Single changes to a nanobody modelled against acetolactate synthase

The target is acetolactate synthase from Marivivens, possibly a single domain of it: MPSGLSVTLHEVIAEEGLTRFRFIAPAIADLDYADVSADIATLCETVAIPSLDEGVEQVVISLSAEIVPFGETAPEITQFFDPFVIEDGRCMWEPF

The starting nanobody, numbered sequentially like the target, is: QVQLVESGGGLVQAGGSLRLSCAASGFTLSNGAVWWYRQAPGKEREWVAAIIISSGSTWYADSVKGRFTISRDNAKNTVYLQMNSLKPEDTAVYYCNVQPLGGGEKVSEYWGQGTQVTVSA

In silico complex, binder last:
């Protein structure tokens, strides 16, 4: 990873037109978004893009310091999320 | 305490309308993406609509496009889901989810407890 972060793909959730790639990275507990934003974009391009089913137009990449089951709130666990729109086989970060 | 609270659910006949609310307390939605999900009995939870609070950009699942509208009221720290032309297939518990986007103070997601929507034939 660009930051040297160690990440493990924990879960892929395929939804209608959207796929979530959920990673575990324990070291982020001590980091800010600015420290890992390039890593998240890299994961979209290198892990998500090759794995996408046809017709998927959106990807959400998440990093979590520990496993948090999807649909559960765990406010003490550090998490980062970035949504991407897929255009021409590339991850385009949506501005906020 | 930090909370998301959904409201506005209920029983409605097919073709009817409902407006759901997702109100945040204990934090400000300003740097987040807000998602509406729904879960029908025996099915996986699925997204239906999303909004980026800062930009107002919105996305919809194909099954609800043209019928549902997500919107925000930043002054009330609340996101709405206007559901029109409801079908029995829309019957589900509806959840709101906040995913903090970069640069924010809060670094974890939150889920509400859900509100039941039942659409009768």
């Amino acid at each position: 990873m660009p930051s040297g972060l160690s990440v493990t793909l924990h879960e892929v959730i395929a939804e209608e037109g959207l796929t979530r790639f959920r990673f575990i990275a324990p070291a982020i507990a001590d980091l800010d978004y600015a420290d890992v934003s390039a890593d998240i974009a890299t994961l979209c391009e290198t892990v998500a893009i090759p794995s996408l089913d046809e017709g998927v137009e959106q990807v959400v990449i998440s990093l979590s310091a520990e496993i948090v089951p999807f649909g559960e709130t765990a406010p003490e666990i550090t998490q980062f999320f970035d949504p991407f729109v897929i255009e021409d086989g590339r991850c385009m970060w949506e501005p906020f | 305490q930090v909370q998301l609270v959904e409201s506005g659910g209920g029983l409605v006949q097919a073709g009817g309308s409902l407006r759901l609310s997702c109100a945040a307390s204990g934090f400000t939605l300003s740097n987040g993406a807000v998602w509406w999900y729904r879960q029908a009995p025996g099915k996986e939870r699925e997204w239906v609509a999303a909004i980026i609070i800062s930009s107002g950009s919105t996305w919809y699942a194909d099954s609800v496009k043209g019928r549902f509208t997500i919107s925000r009221d930043n002054a009330k720290n609340t996101v709405y889901l206007q559901m029109n032309s409801l079908k029995p297939e829309d019957t589900a518990v509806y959840y709101c989810n906040v995913q903090p986007l970069g640069g924010g103070e809060k670094v974890s997601e939150y889920w509400g407890q859900g509100t039941q929507v039942t659409v009768s034939a």

Every structure and binding effect described here is a computational prediction, not a measurement.

The first step, with the starting design as the reference, is S54M in CDR2. Ser54 lies against the target's Phe96 and hydrogen bonds to its backbone. The predicted outcome is a loss of affinity. The variant cannot be placed reliably on the target, possibly because methionine lacks the hydroxyl and needs more room.

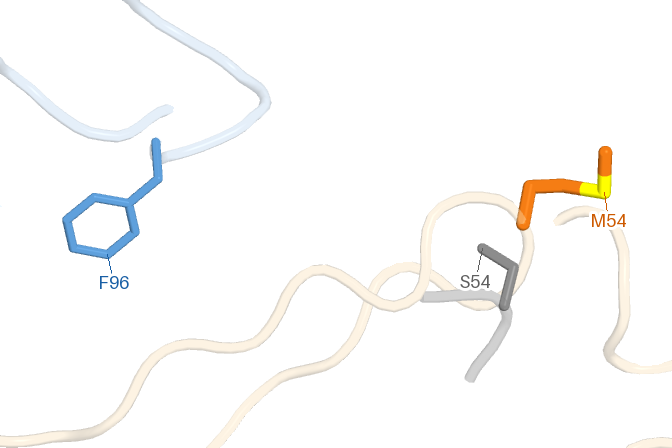
S54M near the target's Phe96, with the old side chain gray, the new one orange and target residues blue. These views use one predicted model apiece and draw its polar contacts as dashes; the text goes by what most predictions agree on, which may be fewer bonds.

E109N changes CDR3, where Glu109 rests on the target's Phe81 and forms a backbone hydrogen bond to its Gln79. The change is predicted to be unfavorable for binding. No dependable binding geometry emerges, so either the lost charge or the shorter reach could be responsible.

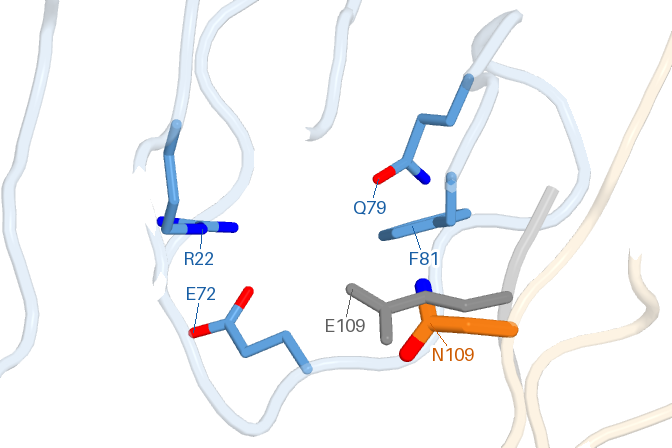
E109N with the target's Arg22, Glu72, Gln79 and Phe81.

E109T replaces the same glutamate, next to the target's Gln79 and Phe81, with a short, branched residue. Under this change, predicted affinity moves sharply downward. The complex is again uncertain; threonine may be too short to cover the aromatic ring.

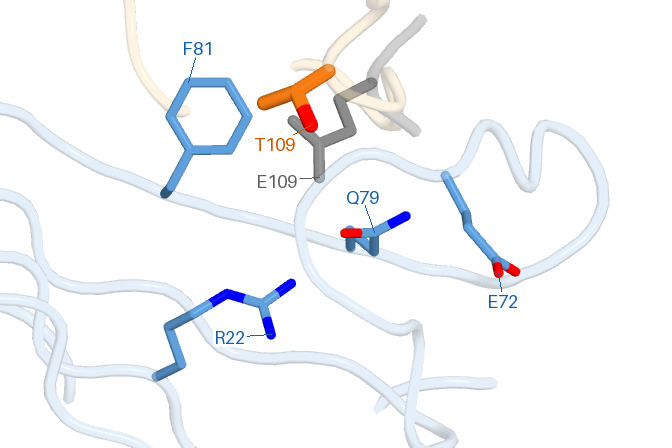
E109T with the target's Arg22, Glu72, Gln79 and Phe81.

L101I alters a CDR3 leucine that contacts the target's Pro83 and Phe96. There is reason to expect that binding becomes neither stronger nor weaker, and the reference stands. Ile101 keeps Pro83 and trades Phe96 for Phe81, perhaps an even exchange of nonpolar surface. The binder's Ile52 also leaves Phe96, and its Val107 and Glu109 lose their backbone hydrogen bonds to the target's Gln79, without evident net cost.

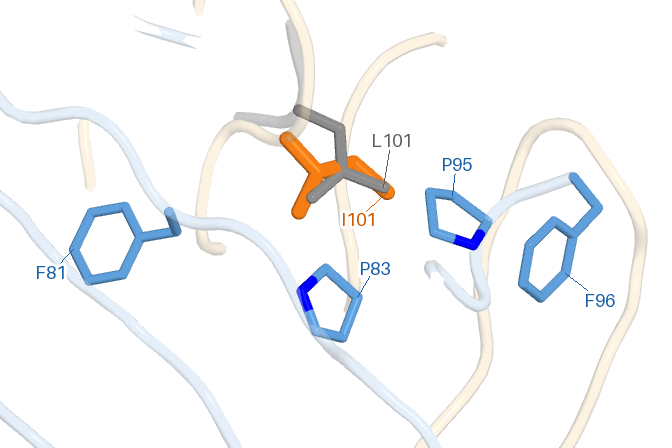
L101I with the target's Phe81, Pro83, Pro95 and Phe96.

Q99L replaces a CDR3 glutamine that hydrogen bonds to the target's Arg20 and touches its Phe81. In simulations, the variant is predicted to bind about as favorably as the reference and is not kept. Leu99 meets the target's Val60 and Phe81, while Arg20 gains a hydrogen bond from the binder's Asn97 and a salt bridge with its Glu109. These gains may offset the missing glutamine bond and several losses elsewhere.

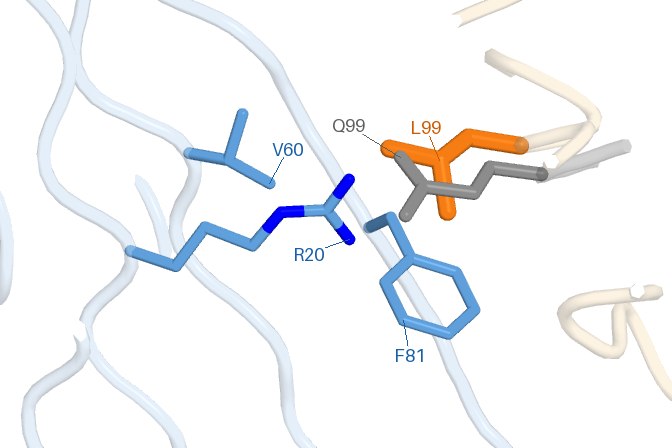
Q99L with the target's Arg20, Val60 and Phe81.

L101Y puts an aromatic ring in place of the leucine beside the target's Pro83 and Phe96. The predicted outcome is essentially no change in affinity. Tyr101 contacts the target's Phe81 and Pro83. The binder's Gly102 and Lys106 gain hydrogen bonds to the target backbone, but its Trp35 and Trp47 each lose a nonpolar contact, so the effects may cancel.

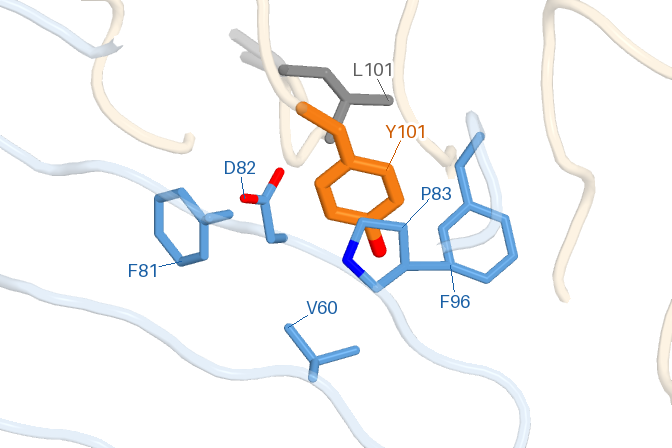
L101Y with the target's Val60, Phe81, Asp82, Pro83 and Phe96.

E109D shortens the glutamate that meets the target's Gln79 and Phe81 by one carbon. It is predicted to be unfavorable for binding, and its placement is unreliable. Aspartate keeps the charge, so charge alone appears insufficient. All three replacements are shorter than glutamate, which suggests that reach matters.

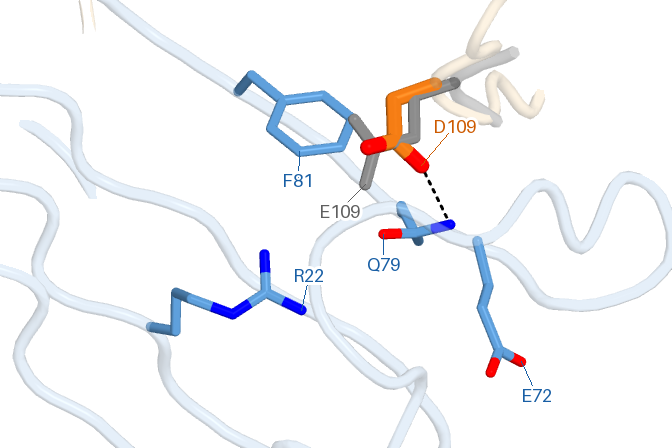
E109D with the target's Arg22, Glu72, Gln79 and Phe81.

P100F exchanges a CDR3 proline, which lies against the target's Phe81, for a larger aromatic residue. Computed affinity hardly moves. Phe100 finds no lasting partner, both backbone hydrogen bonds to the target's Gln79 disappear, and the binder's Ser108 no longer rests on the target's Pro75. The contacts do not explain why this costs so little.

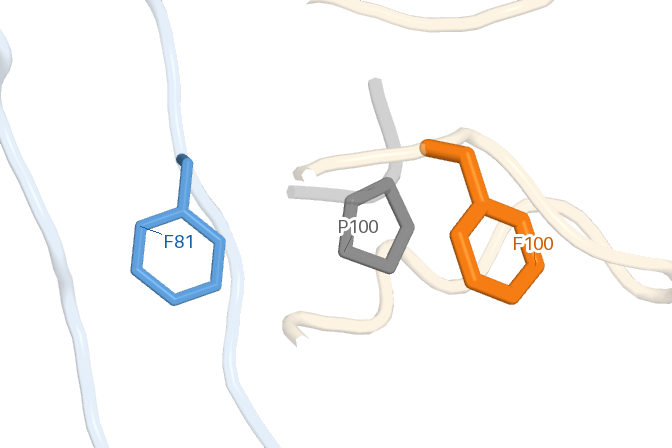
P100F beside the target's Phe81.

S108R changes a CDR3 serine that sits against the target's Pro75 and hydrogen bonds to its backbone. The change is expected to make binding weaker. No trustworthy arrangement is obtained; a long, charged side chain plausibly fits poorly where a small hydroxyl approaches the target loop.

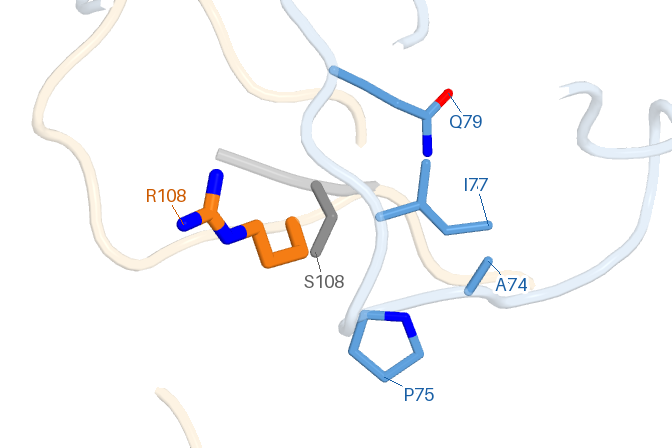
S108R with the target's Ala74, Pro75, Ile77 and Gln79.

P100L substitutes leucine for the proline next to the target's Phe81. In the modelled complex, the variant binds about as favorably as the reference. Leu100 only grazes Phe81, and the same contacts are lost as with phenylalanine, while the binder's Trp47 and Ile52 gain others. Proline may help shape the loop, but neither replacement shows it to be essential.

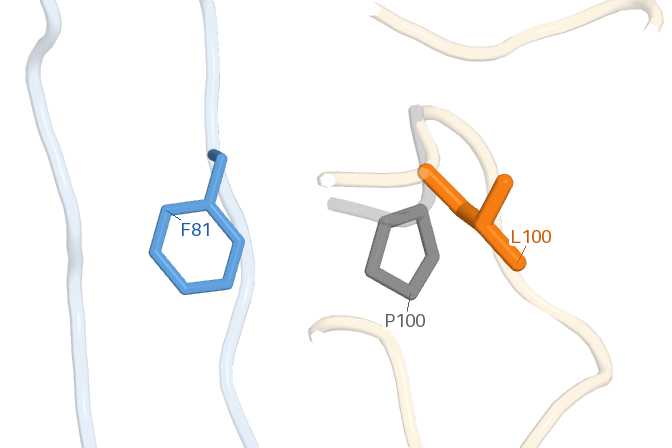
P100L beside the target's Phe81.

L101F returns to the leucine touching the target's Pro83 and Phe96. The predicted outcome is no appreciable change in affinity, leaving the starting design as the reference. Phe101 keeps both partners and adds the target's Phe81. This nonpolar patch seems to accept several large hydrophobic side chains without rewarding extra contact.

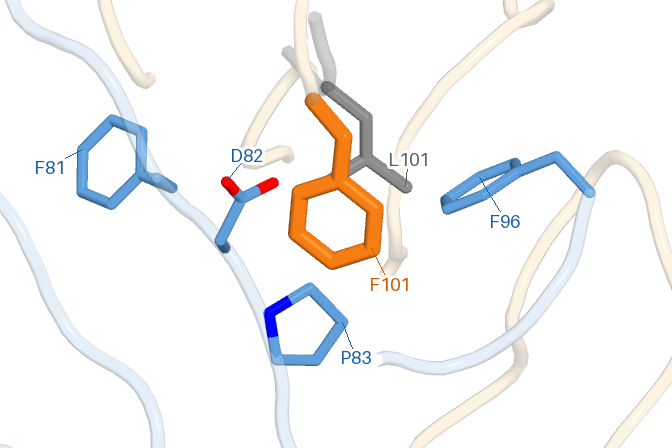
L101F with the target's Phe81, Asp82, Pro83 and Phe96.

K106L replaces a CDR3 lysine that has no persistent contact with the target. The change is predicted to be favorable for binding, and the variant becomes the reference. Leu106 has no persistent contact either, so the contacts do not account for the gain. An indirect effect on loop shape or charge is possible.

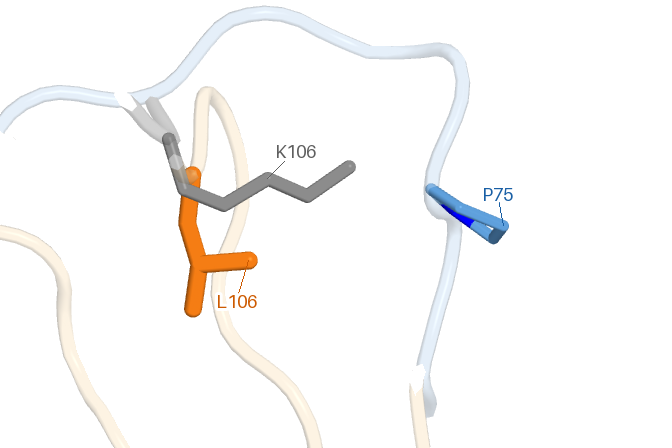
K106L near the target's Pro75.

G102V adds a side chain to a CDR3 glycine that brushes the target's Tyr33. Under this change, predicted affinity falls far below that of the new reference. The complex cannot be modelled with confidence. Valine may crowd the site or restrict a backbone shape that glycine permits.

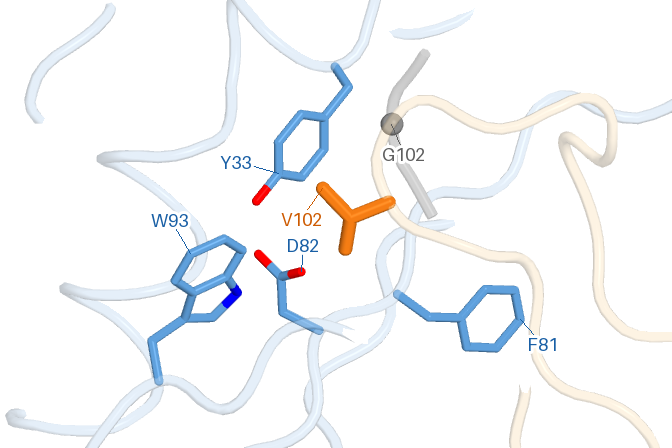
G102V with the target's Tyr33, Phe81, Asp82 and Trp93.

E105P changes a CDR3 glutamate with no regular partner on the target. Binding is expected to be neither stronger nor weaker, and the change is not retained. Pro105 also stays clear of the target, although the binder's Trp59 gains contact with the target's Glu94. The position probably lies outside the working interface.

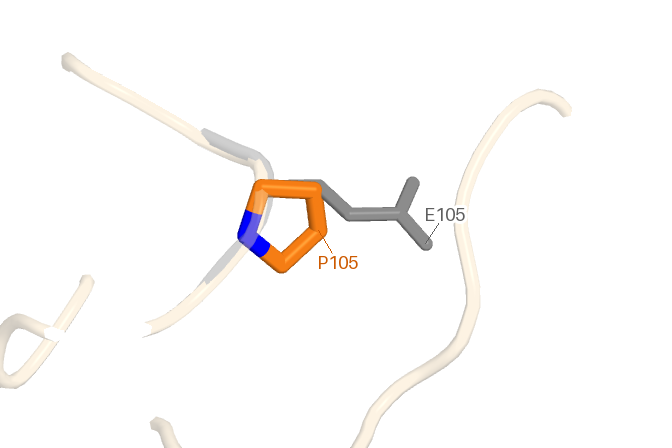
E105P, with no target residue close enough to be drawn.

Q99E gives a negative charge to the glutamine that engages the target's Arg20 and Phe81. In simulations, the variant is predicted to bind more favorably than the reference and replaces it, carrying K106L along. Glu99 forms a salt bridge with Arg20 and keeps Phe81. Glutamate has nearly the shape of glutamine, so the likely benefit is charge pairing, which leucine could not supply at this position.

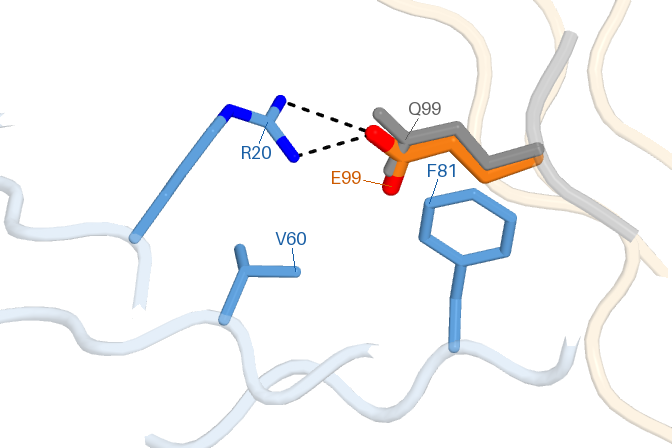
Q99E with the target's Arg20, Val60 and Phe81.

W59T shrinks a CDR2 tryptophan that, in the current reference, contacts the target's Gln58, Val85 and Glu94. The predicted outcome is a gain of affinity, and the change joins the reference. Thr59 hydrogen bonds to Gln58 and touches both it and the target's Phe96, which also gains contacts with the binder's Trp35, Ala50 and Ile52. Removing the bulky ring appears to let Phe96 settle among these residues.

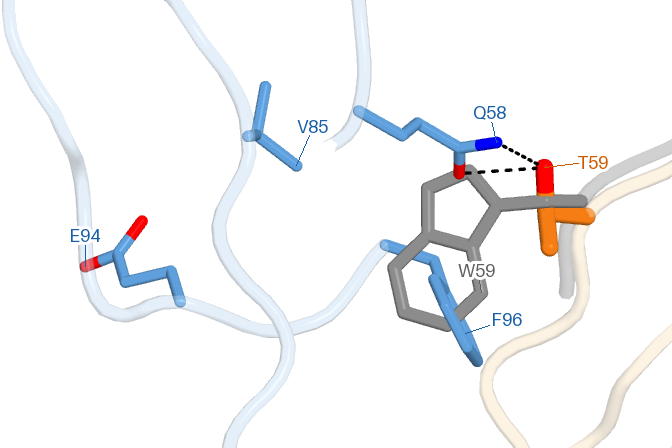
W59T with the target's Gln58, Val85, Glu94 and Phe96.

G102V is tested again in this reference, where the glycine still only skims the target's Tyr33. It is predicted to be unfavorable for binding and is discarded. This time Val102 is modelled against Tyr33, yet the contact does not pay off. Losses in both backgrounds suggest that the loop benefits from glycine's conformational freedom.

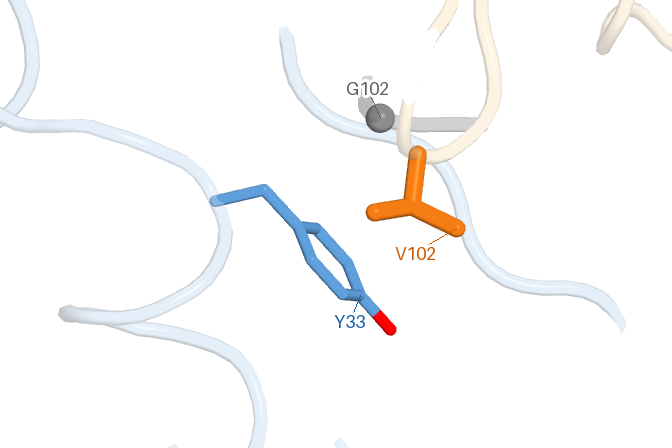
G102V beside the target's Tyr33.

The best design overall combines K106L, Q99E and W59T. Its predicted binding is far better than that of the start, with moderate confidence in the modelled interface.

Its sequence is: QVQLVESGGGLVQAGGSLRLSCAASGFTLSNGAVWWYRQAPGKEREWVAAIIISSGSTTYADSVKGRFTISRDNAKNTVYLQMNSLKPEDTAVYYCNVEPLGGGELVSEYWGQGTQVTVSA

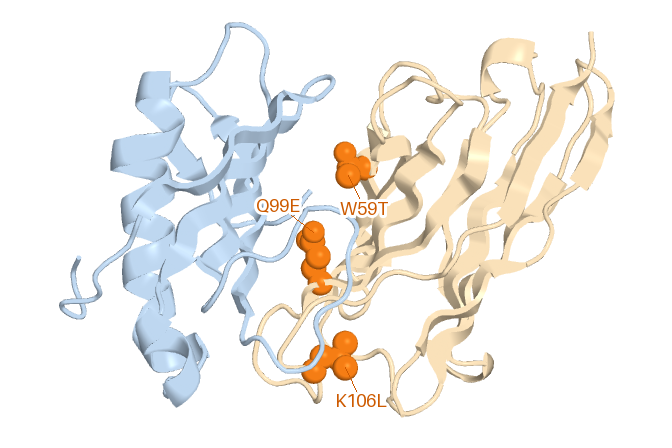
The final complex, with the target pale blue, the binder pale orange and side chains that differ from the start as orange spheres.

The predictions favor a binder that pairs the target's Arg20 with glutamate at position 99 and offers its Gln58 a small hydroxyl-bearing residue at 59, leaving room for its Phe96 among the binder's Trp35, Ala50 and Ile52. The target's Phe81 is covered by binder residues 99 to 101 and Glu109, with several large hydrophobic residues acceptable at 101. Leucine is preferred to lysine at binder position 106 for unclear reasons, while 100 and 105 tolerate the changes tried.

The binder's aromatic residues also carry the modelled interface, though none of the following is varied: Tyr37 meets the target's Glu15, Arg20 and Phe70, Trp47 its Glu15, Glu16 and Leu18, and Tyr110 and Trp111 its loop from Phe70 to Pro75. In the binder, the predictions argue against shortening Glu109, putting long side chains in place of Ser54 or Ser108, and replacing Gly102 with a branched residue such as valine.